# A minibinder for GINS complex subunit 2

Target, GINS complex subunit 2: MNFSEIEFLAEDEIVEIIPNFSTKKPIELFAGSIGPLEAGLTTKVPLWAAAFLKQRHRCKIIPPEWMNIDSLENLKIKETEDRFLIPLPSVHMFEISQLILQHASNDVPNGDKIKTLLRDIIDIR

Starting binder: QNSEEEEEERRIIRILKRMQRMLVLQILEIMMSGDDDEGSDEKIEGVQERAKELEELLEEIEKEAQ

The predicted pose of the binder on its target:
């Protein structure tokens, strides 16, 4: 499985967005629904949809709860101290964070520091 | 041989999932345009039906792959 295929799987992860437009109907899917979107209100969508909307400047992506300095510094410390691999907050943590930083770095506070922390955690593991 | 069949099945599943995503993104694009007429509603319904049919096919394939 190459990197592109891993990224494809990671894009199914659900993220929160704040759209700047509204829809009247949800998009009905077998496993659930996307929307309805309401301007200014937080909505859960797959990352591939969030990236699509962000690329068109139609939403703000809310970073996952683990994607902050405090959480990543704590993870880095635990990875340094333990000889066992620590379970990640998400199976696709690195892919998700990379995609968010690629498409929506302006929505990530302290994005440069977060990039550095993620790189450090990868190097330790 | 069984490894090659499993790998091809996974490739087919990825193709079908990519097609499903494209259908959903088409719906999102229509909704973002702000059009709220009957022509747009019918177009959305048609694409959504195809997306749902594709999702059902994916479920059957993944169920058999277990």

All structures and binding effects here are computed, and only experiments could confirm them.

## The first helix and its reach across the target

With R21Y/E55L on the starting binder, predicted affinity is much lower. Binder R21 forms salt bridges with target E11 and D12, hydrogen-bonds to the backbone of F8 and lies against F8 and W48. Binder E55, on the second helix, hydrogen-bonds to the backbone of target F30. Tyrosine has no charge and leucine no polar side-chain atoms, so either swap could matter, but the mutant cannot be placed reliably on the target.

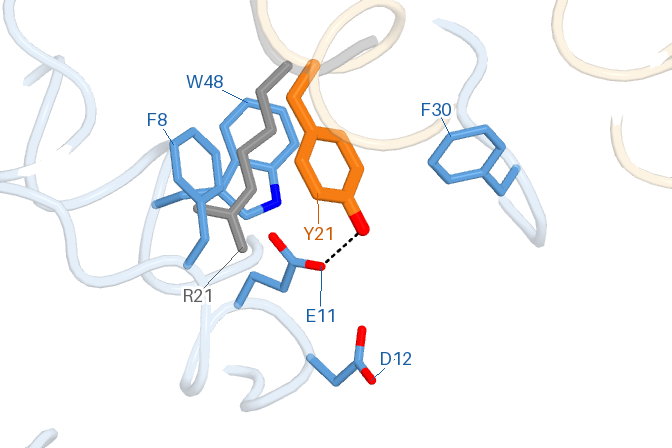
R21Y near target F8, E11, D12 and W48, with the old side chain gray, the new one orange and target residues blue. Here and below, any dashes link polar atoms that lie close in one sampled model; the text goes by what most predictions agree on, which may be fewer bonds.

K17V/V24L/M31H is predicted to be deleterious. Binder V17 still meets target F8, but L24 keeps only target L29, where valine also reached I27 and W48. Binder H31 retains target T23 and loses I27. Thinner coverage of that nonpolar surface may explain the decline.

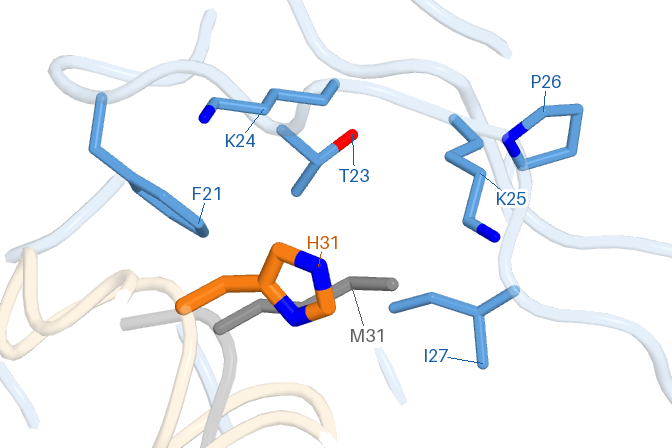
M31H beside target T23, I27 and the loop between them.

R14F/R18T/M32E leaves predicted affinity about the same. Binder F14 gives up a salt bridge to target E5, and T18 only grazes target F8. Binder E32 trades methionine's contacts with target F52 and L53 for salt bridges to R56 and R58, so gains and losses may cancel.

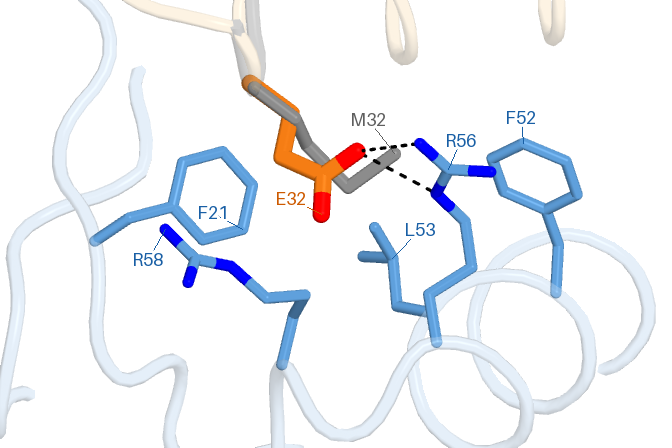
M32E among target F21, F52, L53, R56 and R58.

R21Y/M31D/E59N is predicted to be strongly deleterious, and its bound position is uncertain. The binder again loses the arginine that pairs with target E11 and D12, while aspartate puts a charge where methionine covered target I27. Binder E59 had no lasting contact to lose. R21Y is the common suspect in this mutant and the first, though it is not tested alone.

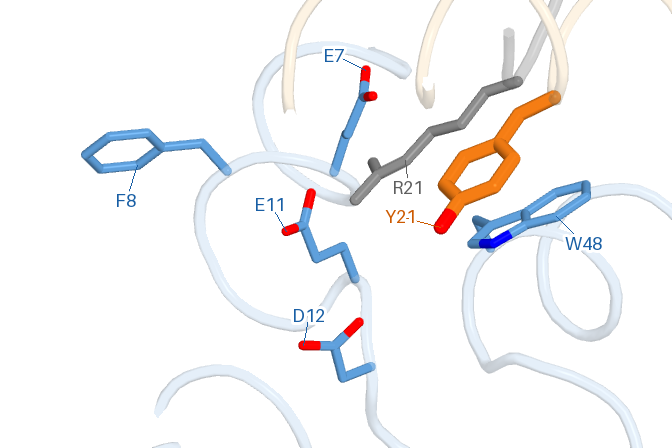
R21Y with target E7, F8, E11, D12 and W48.

R14E/M32L is predicted to be neutral. Binder E14 stays against target F8 but faces a like charge at E5, suggesting that the original salt bridge is dispensable. Binder L32 keeps methionine's greasy character and its contacts with target F21, L53 and R58, though not F52.

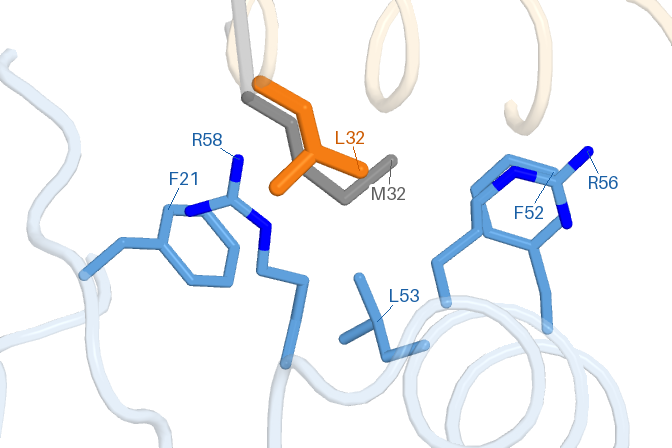
M32L surrounded by target F21, F52, L53, R56 and R58.

For R18Y/L28F/Q48M, predicted affinity is essentially unchanged. Binder Y18 rests on target F8 as arginine did. The larger binder F28 keeps target I27 and exchanges F52 for I34, L37 and L53. Binder M48 cannot make glutamine's hydrogen bond to the target E28 backbone, which may offset any benefit from the ring.

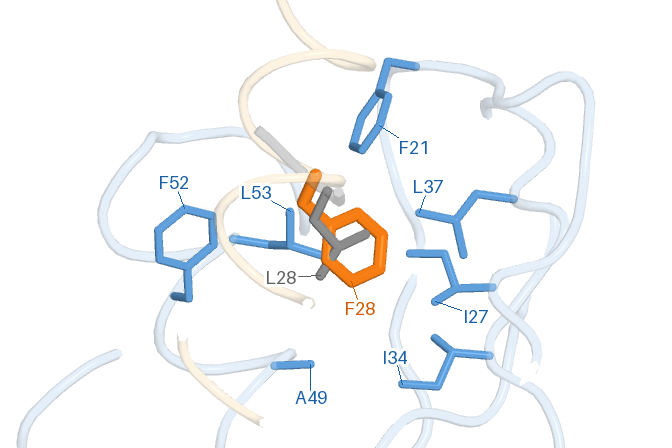
L28F near target I27, I34, L37, F52 and L53.

## Helix 1 at the acidic patch and the aromatic face

Predicted affinity is lower for R18G/R21E/E59M. Binder E21 hydrogen-bonds to target W48 but sets a negative charge beside E11 and D12, a likely source of repulsion. Binder G18 has no side chain to offer target F8, and binder R14 loses target E5. New contacts from binder K17 to target D12 and binder M59 to target F30 do not appear to compensate.

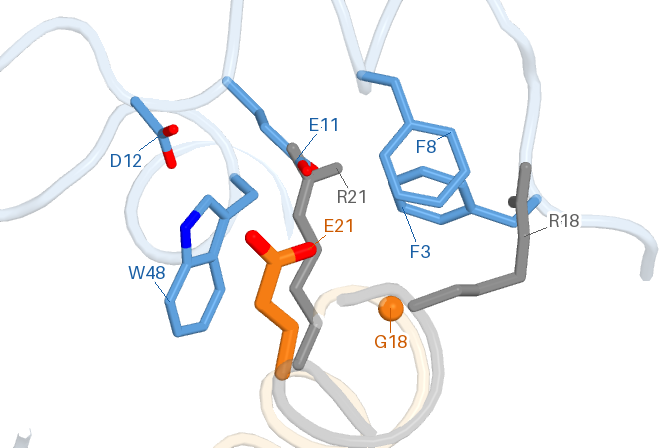
R21E and R18G near target F8, E11, D12 and W48.

L25P/M32F/E59D gives much lower predicted affinity and no dependable model of the complex. Binder L25 sits within the first helix, against target W48 and F52. Proline lacks the backbone NH that a helix needs, making it a plausible cause, although the bulkier ring at 32 and the shorter acid at 59 cannot be excluded.

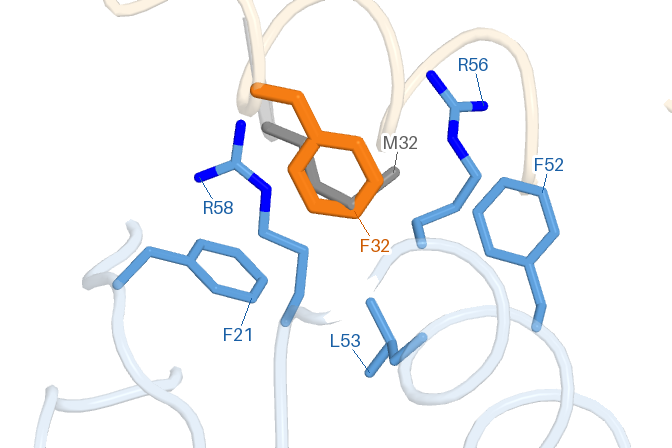
M32F with target F21, F52, L53, R56 and R58.

R18M/V24Y/D36Y is predicted to make little difference. Binder M18 maintains contact with target F8, and Y24 keeps target L29 and W48 while losing I27. In the binder's loop, Y36 touches target K24 without aspartate's salt bridge. A new bridge from binder D41 to target K25 may balance that loss.

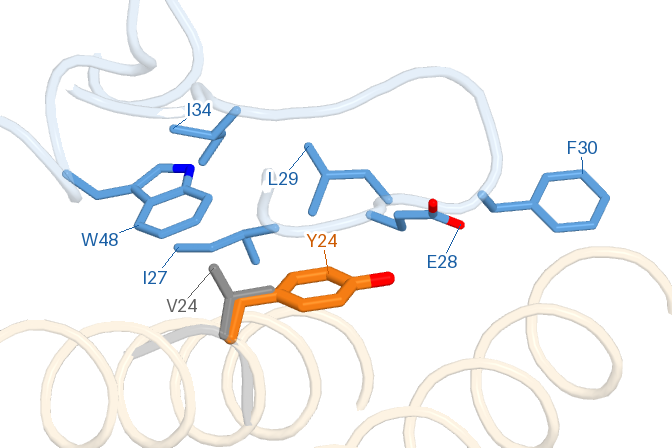
V24Y beside target I27, L29, I34 and W48.

R21K/M32V/E59R is predicted to be deleterious. Binder K21 preserves the salt bridges to target E11 and D12 but loses both the contact and the backbone hydrogen bond with F8, which binder R14 also leaves. This suggests that arginine supplies more than charge. However, binder V32 also withdraws from target F52 and L53 while gaining a backbone hydrogen bond to R58, and binder R59 merely brushes target F30.

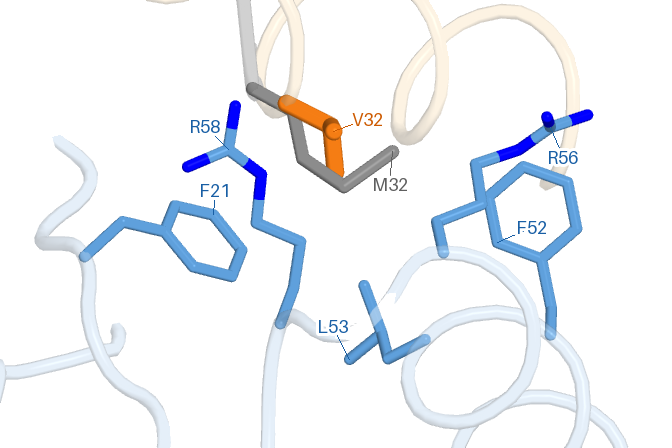
M32V facing target F21, F52, L53, R56 and R58.

## Both helices around the target's strand and loops

With L25H/E55D/E56I, predicted affinity is higher, and this mutant becomes the baseline. Binder H25 takes over leucine's place against target W48 and F52. Binder D55 keeps the hydrogen bond to the target F30 backbone and adds contact with L29, while binder I56 makes no persistent contact. Elsewhere, binder L28 gains target L53, and binder E29 gains target F52 and R56. The helix may be better seated, but no single swap can take the credit.

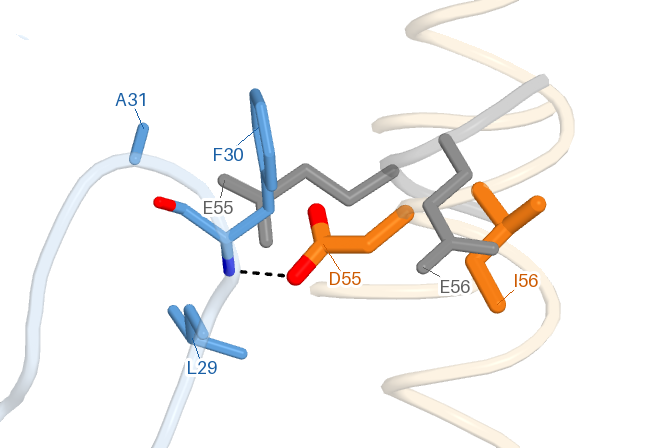
E55D and E56I next to target L29, F30 and A31.

Q20L/M31W is predicted to be beneficial and is carried forward into the baseline. Binder L20 meets target L29 as glutamine did, now with a nonpolar side chain that suits its partner. The broad ring of binder W31 keeps target T23 and I27 and extends to K25. Better burial at either site could outweigh the loosening of binder D36 from target K24 and binder Q48 from target I27.

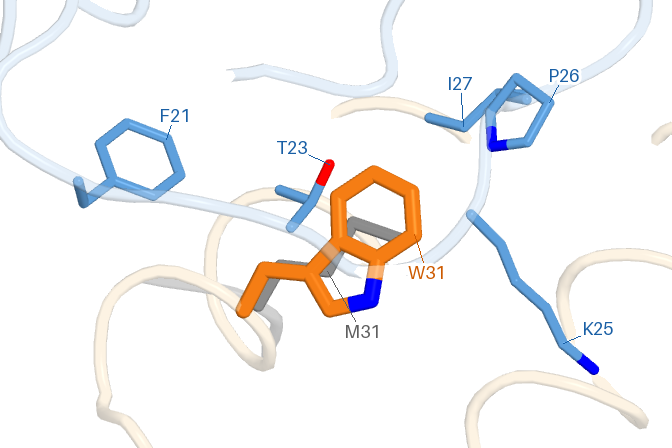
M31W against target F21, T23, K25, P26 and I27.

L28N/E29H is predicted to be highly deleterious, with no trustworthy binding mode. In the baseline, binder L28 nestles among target I27, F52 and L53, and binder E29 touches target F52 and forms a salt bridge with R56. Asparagine is a poor match for that oily site, and histidine removes the negative charge. Either could be responsible.

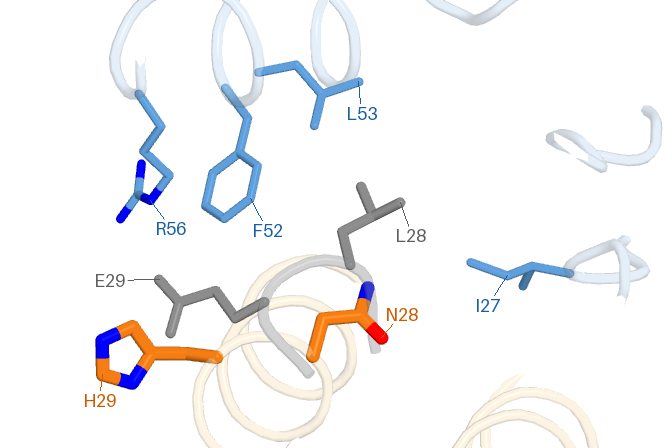
L28N and E29H laid onto the earlier design's pose, with target I27, F52, L53 and R56.

For L20A/E59D, predicted affinity is far lower. Both swaps shorten a side chain: binder A20 no longer reaches target L29, and binder D59 loses the contact with target F30 that glutamate makes in this baseline. Uncovering these adjacent hydrophobic residues may be costly, though the contacts alone hardly explain so large a drop.

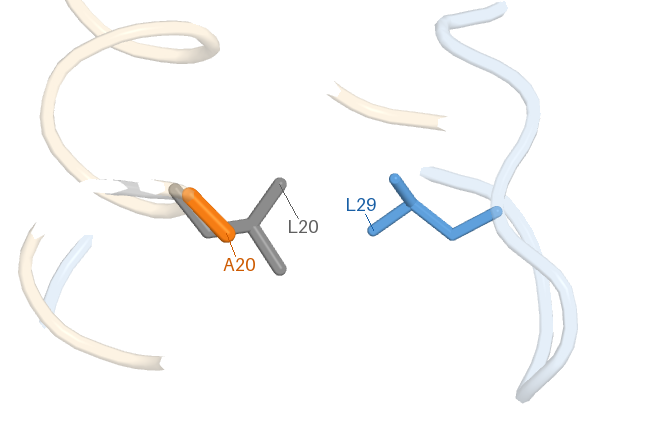
L20A beside target L29.

W31H/D36E is predicted to be neutral. Binder H31 keeps target T23 and picks up F21 in place of K25 and I27, while binder E36 loses the salt bridge to target K24. Neither tryptophan nor that bridge seems essential here, which cautions against crediting the earlier gain to W31 alone.

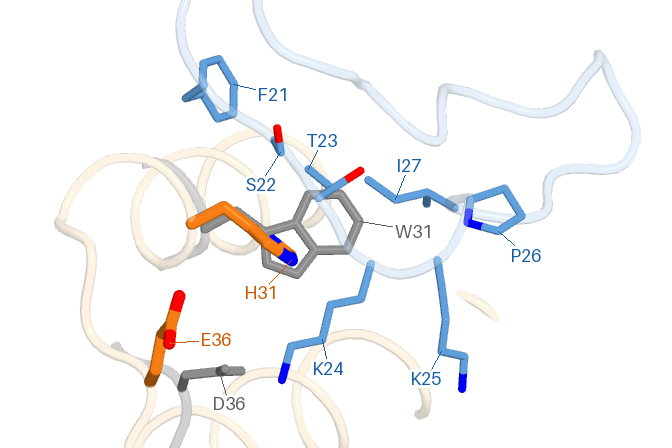
W31H and D36E along the target stretch from F21 to I27.

H25L/W31R/D55E has lower predicted affinity. Binder L25 still touches target W48 and F52, and E55 adds a hydrogen bond to the target A31 backbone. Binder R31 hydrogen-bonds to the backbone of target K25 and P26 but leaves I27, and its charge may sit poorly near the target's lysines. Binder L20 loses target L29, binder L28 loses target F52, and binder K17 loses its bridge to target D12. Extra hydrogen bonds apparently fail to cover these losses.

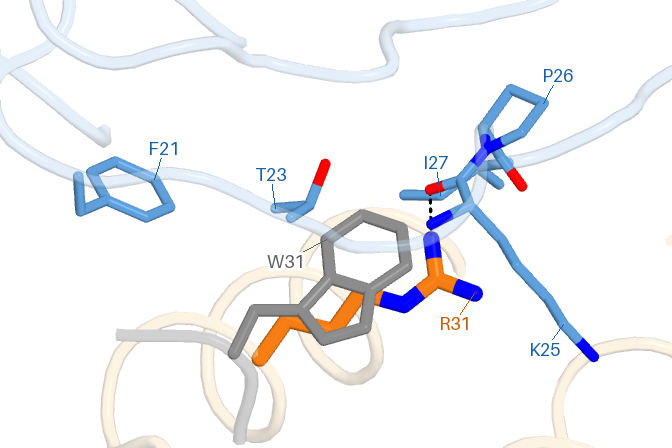
W31R near target T23, K25, P26 and I27.

## The hydrophobic center and its rim

R10V/V24F/L28Y is predicted to be deleterious. Binder V10 loses a salt bridge to target E5. Binder F24 spreads over target L29, I34, W48, A49 and F52, while Y28 reaches target R56 and hydrogen-bonds to R58, but both abandon target I27. Binder H25 loses target W48, and binder E29 its bridge to target R56. Aromatic rings at 24 and 28 were each tolerated in earlier mutants, so this pair together may crowd the interface.

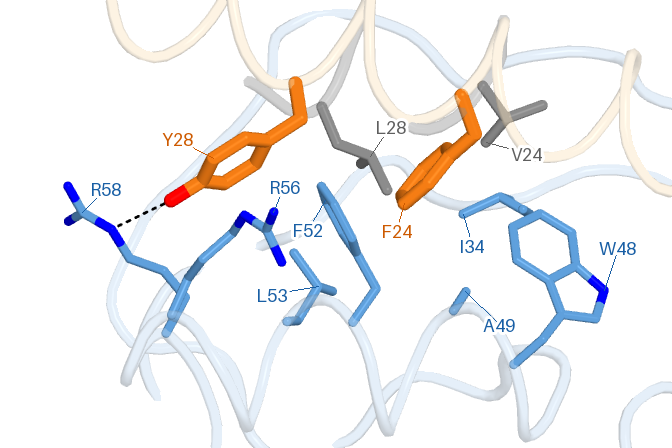
V24F and L28Y among target I34, W48, F52, L53, R56 and R58.

Predicted affinity is higher with E6R/H25F/D55E, which becomes the new baseline. Binder F25 offers target W48 and F52 a fully nonpolar ring, plausibly a better partner than histidine. Binder E55 keeps aspartate's contacts with target L29 and F30. Binder R6 has no stable contact, though it may complement the target's nearby acids from a distance. Binder V24 takes over target L29 from binder L20, binder Q48 regains its hydrogen bond to the target E28 backbone, and the bridge from binder K17 to target D12 is lost. The swaps' separate contributions remain unresolved.

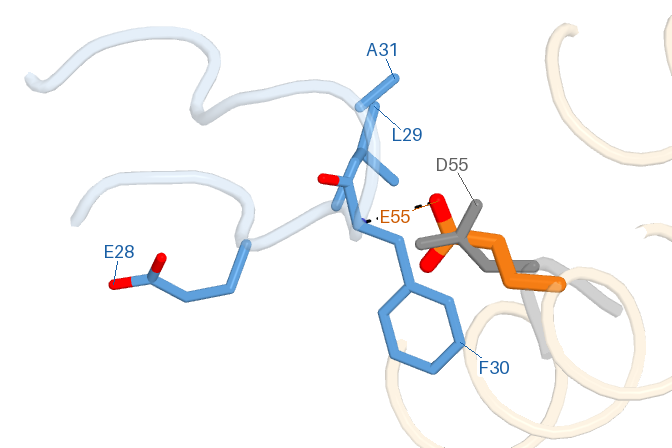
D55E alongside target E28, L29, F30 and A31.

M32A/Q48E leaves predicted affinity roughly level, and the baseline stays. Binder A32 loses target F52, L53 and R56 but keeps F21 and a backbone hydrogen bond to R58, which needs no long side chain. Binder E48 exchanges the hydrogen bond to the target E28 backbone for a salt bridge with K25, possibly making up the difference.

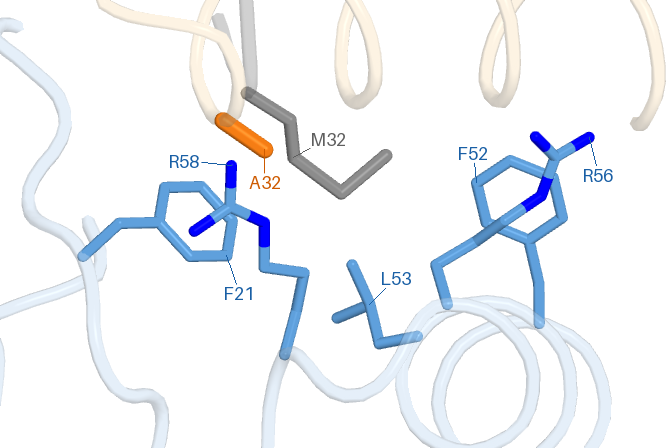
M32A with target F21, F52, L53, R56 and R58.

## The whole interface

The best design carries E6R/Q20L/L25F/M31W/E56I relative to the start. Its predicted affinity is much higher, and its interface is modelled with confidence.

Final binder: QNSEEREEERRIIRILKRMLRMLVFQILEIWMSGDDDEGSDEKIEGVQERAKELEILLEEIEKEAQ

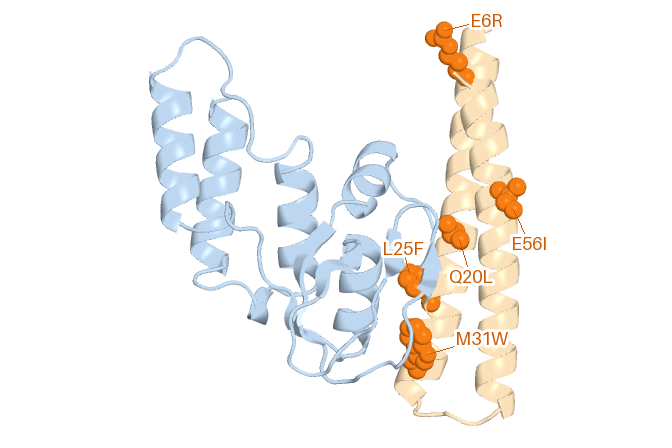
The final complex, with the target pale blue, the binder pale orange and side chains that differ from the start as orange spheres.

The predictions favor a helix that lays hydrophobic side chains across target I27, L29, W48, F52 and L53, with complementary charges on either side. Because swaps come in groups, these preferences are inferences. At the center, the favored binder has a compact valine at 24, phenylalanine at 25 and leucine at 28. Leucine at 20 and tryptophan at 31 help as a pair, although L20 does not keep its target contact in the final model.

Arginine at binder 21 appears especially important, joining target F8 and W48 to the acidic E11 and D12. Every mutant that replaces it has lower predicted affinity. On the other side, binder E29 pairs with target R56. From the second helix, an acid at 55 hydrogen-bonds to the target F30 backbone, while I56 and E59 rest against that residue.

Binder positions 14, 18, 32, 36 and 48 accept varied side chains with little predicted change. The predictions argue against proline within the first helix, a small polar residue at 28, charge at 31, large rings at both 24 and 28, and shortening 20 and 59 together.